The binder covers a surface made of an exposed helix, neighbouring strands and a positively charged loop on its target, a zinc finger DNA binding protein from Obtectomera. All the structures and effects on binding described here are computed, and none has been measured.

Target sequence: MDASMKFMNNQYEDLLKEHATSMEAVRELQKENFMIKSTMSSLKIRLEQLEQQTRSNNVEIQCLPEKKQENLFNIVSDLSKTVGCSLENRDILHCTRIAKLNPEKNRPRSIIVQLASPRIRDQFLASVINFNKANRENKLNTTHLGFTGPKTAIYVMEHLSPTYKSLHAAARLKAKELGYKFVWVRGGKIFLRKAEETEHIMVKNMDILNKLS

Starting minibinder, 67 residues: EFDFSKVKTPDDFENLFEKFKKAYGGDEDKAFYEFFKMAFKAYSASGDDDDKEDLLDDLYNFFQMYQ

The binder's helix 2 lies against the target helix around A169, A170 and L173. Its helix 3 runs from the target's K100–R107 loop past Q62, Y155 and K165 to H168 and R172. Each step makes one substitution in the template, meaning the best design so far, and is judged against it.

## Step 1: D57->S

Computed binding goes down with D57->S in helix 3. The aspartate forms a salt bridge with target K165 and a hydrogen bond with target Q62, though it sits near the like charge of target E60. Serine hydrogen bonds to both partners and touches target M157, but has no charge. The salt bridge seems to be worth more than relief from the repulsion, and D57 stays.

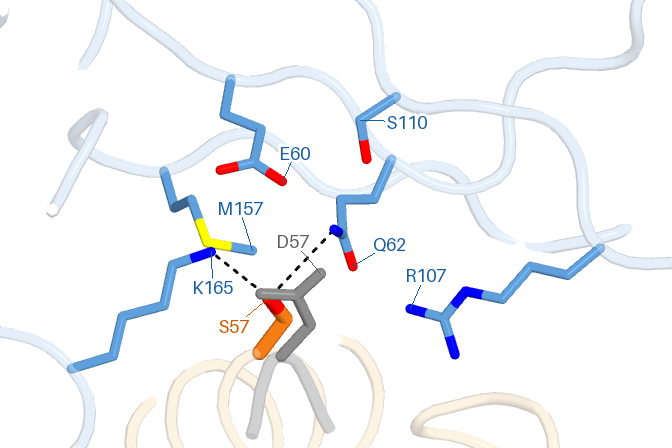
D57->S, with the old side chain in gray, the new one in orange and target residues, including E60, Q62 and K165, in blue. The close-ups each come from a single predicted structure, whose polar contacts are dashed; the text follows the consensus of the predictions, so the two can differ.

## Step 2: N61->D

N61->D is predicted to be strongly deleterious and is dropped. From helix 3, the asparagine hydrogen bonds to target Q62 and rests against target Y155. The variant cannot be placed reliably on the target, so its contacts are unknown. Aspartate has nearly the same shape, which suggests that losing a hydrogen bond donor or adding negative charge is the problem.

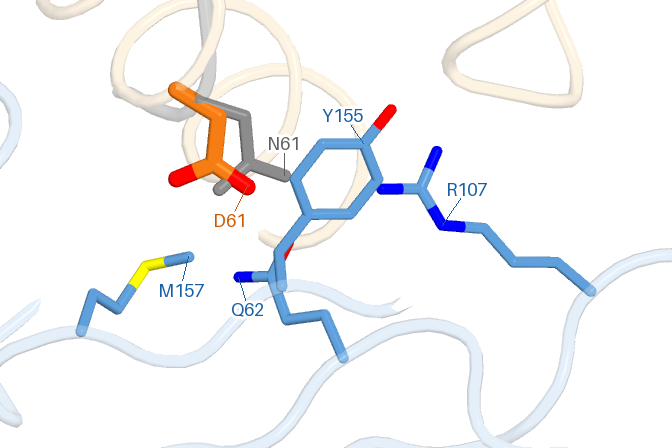
N61->D laid onto the template's pose, near target Q62, Y155 and M157.

## Step 3: Y60->P

With Y60->P, the design ranks far lower. The tyrosine lies among target M157, L160, K165 and H168 and hydrogen bonds to the backbone of target E158, whereas proline only grazes H168. Proline also lacks the backbone NH that a helix relies on, so it may distort helix 3 as well as vacating this site. The template keeps Y60.

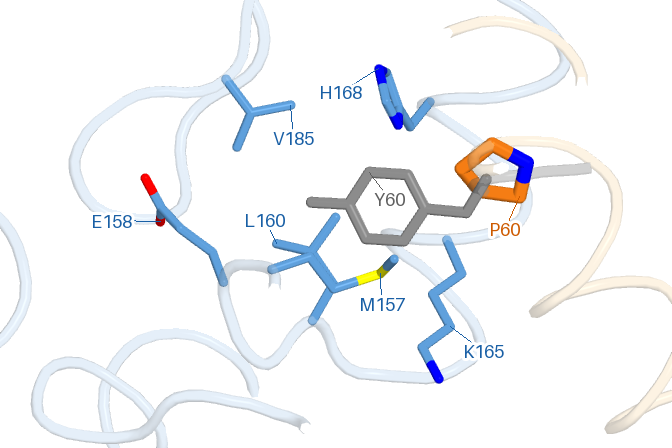
Y60->P beside target M157, E158, L160, K165 and H168.

## Step 4: D58->L

D58->L is predicted to be neutral, so the template is unchanged. A salt bridge from helix 3 to target R107 gives way to a glancing contact. Binder D54 also pairs with that arginine, which may explain why this charge is dispensable.

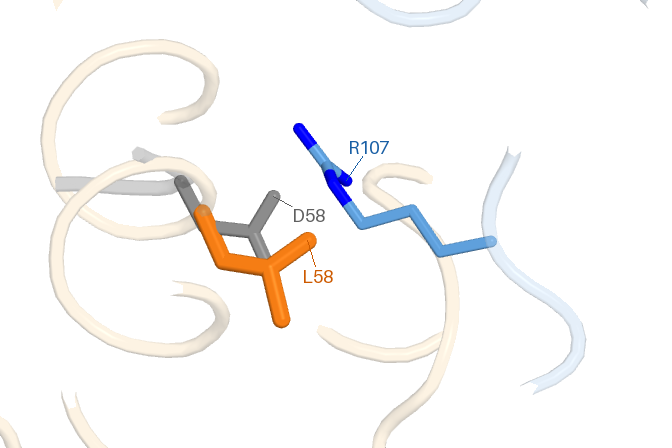
D58->L next to target R107.

## Step 5: D57->E

D57->E is predicted to destabilize the complex and is not kept. Glutamate preserves the salt bridge to target K165 and remains near target E60, but loses its hydrogen bond and packing with target Q62. Charge alone is apparently not enough: the shorter aspartate seems to hold its carboxylate where it can serve both partners.

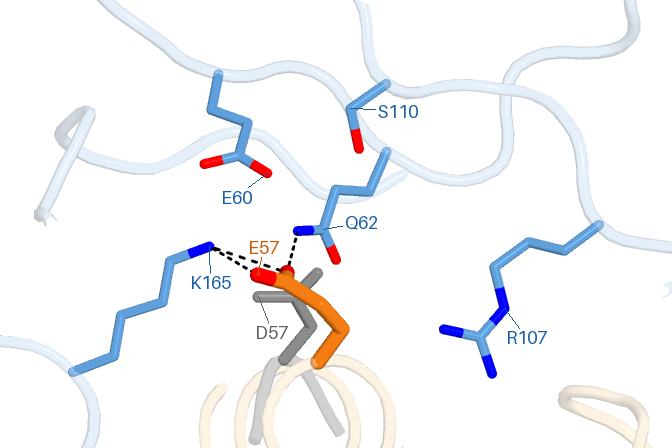
D57->E with target E60, Q62 and K165.

## Step 6: F40->L

Computed binding falls sharply on making F40->L in helix 2, so F40 remains. Its ring covers target A169, A170 and L173, while leucine reaches only the alanines. Small alanine side chains leave a shallow hydrophobic patch for a partner to fill, and leucine is probably too short to span it as far as L173.

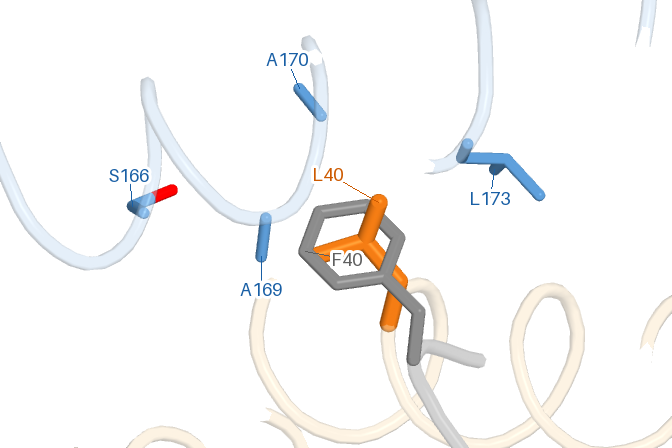
F40->L facing target S166, A169, A170 and L173.

## Step 7: F63->L

The F63->L variant ranks lower and is set aside. Near the end of helix 3, the phenylalanine leans on target H168 and R172, but leucine retains only R172. Hydrogen bonds from binder Y60 and Q64 to the target backbone also disappear. A plausible reading is that the shorter, branched side chain leaves H168 poorly covered.

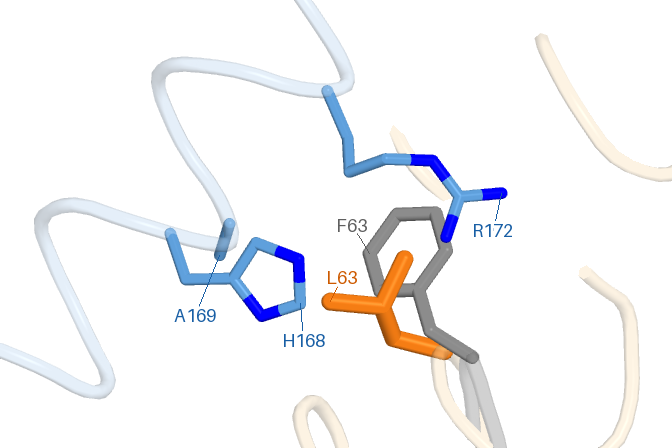
F63->L near target H168, A169 and R172.

## Step 8: F63->M

Computed binding goes up with F63->M, and this variant becomes the template. Methionine keeps the contacts with target H168 and R172 and adds A169, perhaps because its flexible, unbranched chain settles where a rigid ring cannot. The backbones of binder M63 and Y66 now hydrogen bond to target R172.

Nearby, binder Y60 trades its hydrogen bond with the target E158 backbone for one with H168, and binder Q64 loses its bond to the target V156 backbone. The gain may reflect this whole local adjustment.

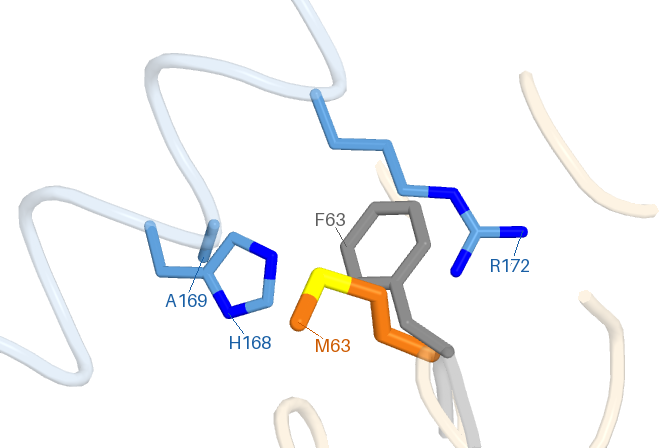
F63->M against target H168, A169 and R172.

## Step 9: D57->S

On the template carrying M63, D57->S is predicted to destabilize the complex severely and is rejected. Serine keeps a hydrogen bond to target Q62 but this time has no contact with target K165. The backbone hydrogen bonds from binder M63 and Y66 to target R172 vanish too. These extra losses may be why the same substitution costs more than in step 1.

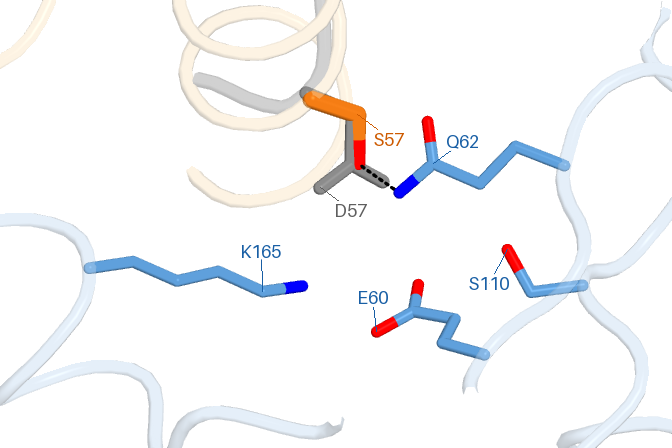
D57->S alongside target E60, Q62, S110 and K165.

## Step 10: F40->M

F40->M leaves computed binding about where it was, and the template retains phenylalanine. Methionine gives up contact with target S166 but still spans A169, A170 and L173. Compared with leucine, this suggests that reach across the patch matters more than an aromatic ring.

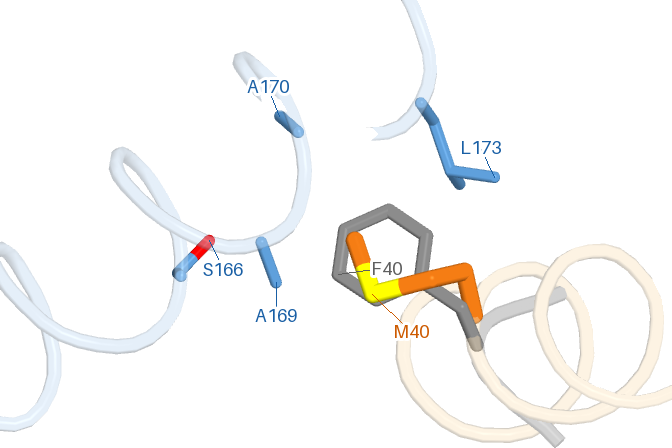
F40->M over target S166, A169, A170 and L173.

## Step 11: Q64->N

The design with Q64->N ranks about level with the template and is not adopted. In this background, the helix 3 glutamine only brushes target H168 and R172, and asparagine only brushes H168. There appears to be little for a shorter side chain to lose.

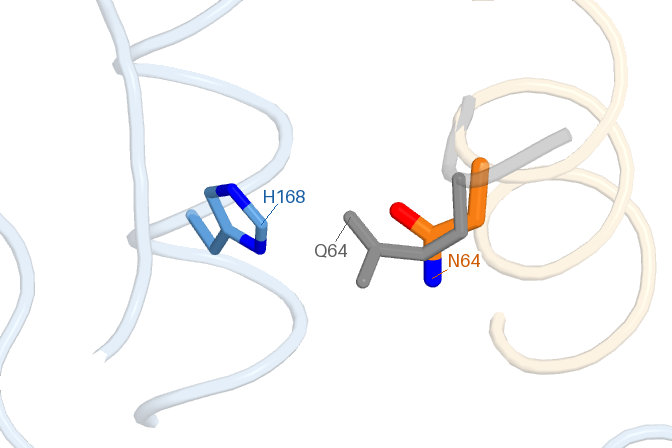
Q64->N beside target H168.

## Step 12: D50->E

D50->E is predicted to be beneficial and joins M63 in the template. Early in helix 3, either acid hydrogen bonds to the backbone of target L101 and N102. Aspartate also nestles against target K100, L101 and N102, while glutamate does so only with L101.

Elsewhere, binder T9 gains contact with target N106, but some interactions go, including the hydrogen bond between binder N61 and target Q62. The contacts do not clearly explain the gain, though a longer side chain might reach the loop with less strain.

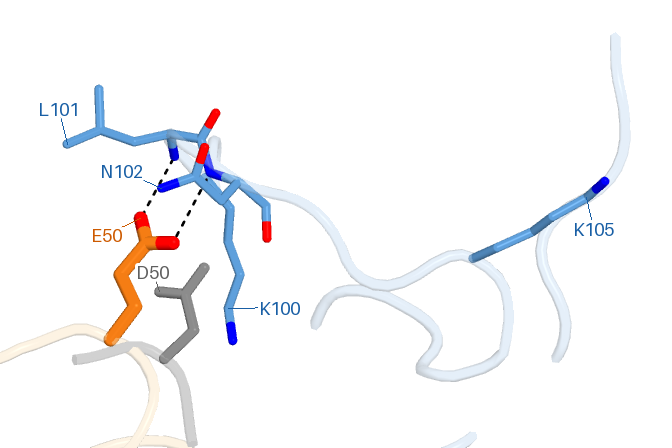
D50->E with target K100, L101, N102 and K105.

## Step 13: Y60->N

Y60->N lowers computed binding, so tyrosine stays. Its ring sits against target M157, K165 and H168, with a hydrogen bond to H168. Asparagine offers only a hydrogen bond to the K165 backbone, and binder M63 also loses touch with target H168 and A169. Together with the proline result, this suggests that the site needs bulk that a small polar group cannot replace.

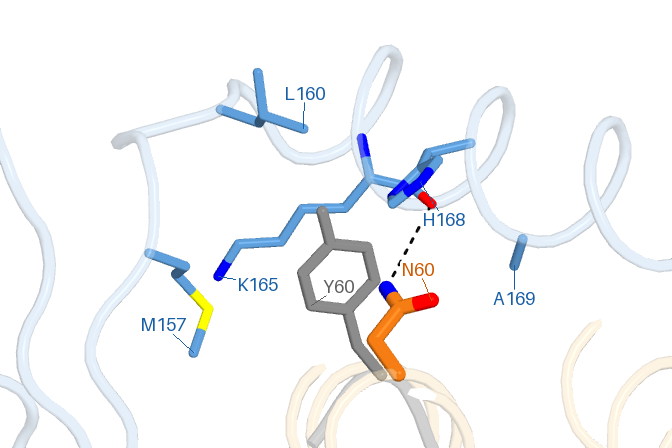
Y60->N among target M157, L160, K165, H168 and A169.

## Step 14: F40->Y

The prediction for F40->Y is neutral, and F40 is retained. Tyrosine covers target A169, A170 and L173 just as phenylalanine does, and adds packing and hydrogen bonds with target S166, including its backbone. Those bonds may merely repay the cost of taking the hydroxyl out of water.

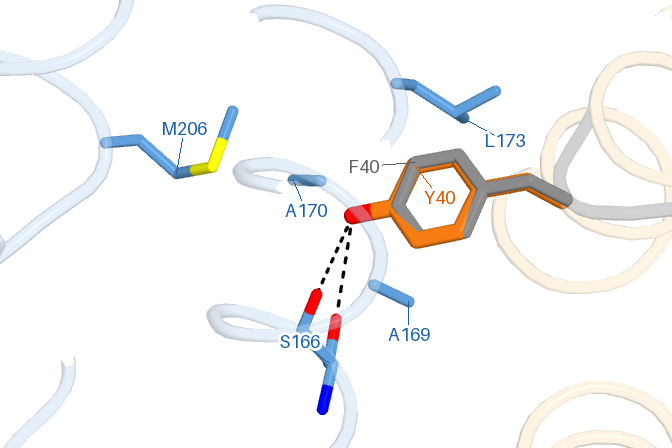
F40->Y next to target S166, A169, A170 and L173.

## Step 15: M63->A

M63->A is predicted to be deleterious, and the template keeps methionine. Alanine still touches target R172, but loses the backbone hydrogen bond to it and the contacts with target H168 and A169. Binder Y60 also stops hydrogen bonding to H168. As with leucine, the likely fault is a side chain too short to reach the histidine.

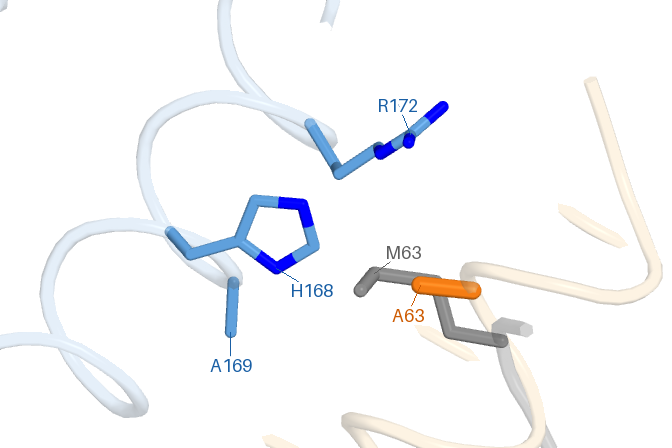
M63->A facing target H168, A169 and R172.

## What the target wants

The best design carries F63->M and D50->E. It ranks far higher than the starting design, and its interface is predicted with confidence.

Final sequence: EFDFSKVKTPDDFENLFEKFKKAYGGDEDKAFYEFFKMAFKAYSASGDDEDKEDLLDDLYNFMQMYQ

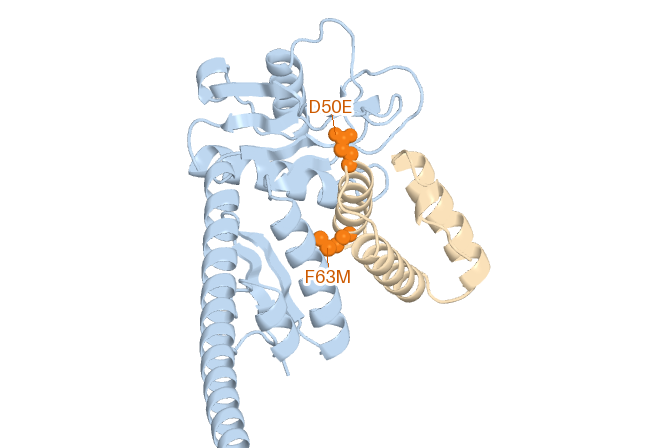
The final complex, with the target in pale blue, the binder in pale orange and the substituted binder residues E50 and M63 as orange spheres.

Along the target helix, the predictions favor side chains with reach. Binder position 40 should span target A169, A170 and L173, which phenylalanine, methionine and tyrosine do about equally well. Binder position 63 does best with methionine across target H168, A169 and R172, and position 60 with a bulky tyrosine against target M157, K165 and H168.

On the polar part of the surface, the predictions are sensitive to both length and charge. They favor aspartate at binder position 57 to link target Q62 and K165, neutral asparagine at 61 beside target Q62 and Y155, and glutamate at 50 to meet the backbone of target L101 and N102. Binder positions 58 and 64 look more permissive, although each has seen only one substitution.

The choices to avoid in the binder, all predicted to weaken binding, are leucine at 40, leucine or alanine at 63, proline or asparagine at 60, serine or glutamate at 57, and aspartate at 61.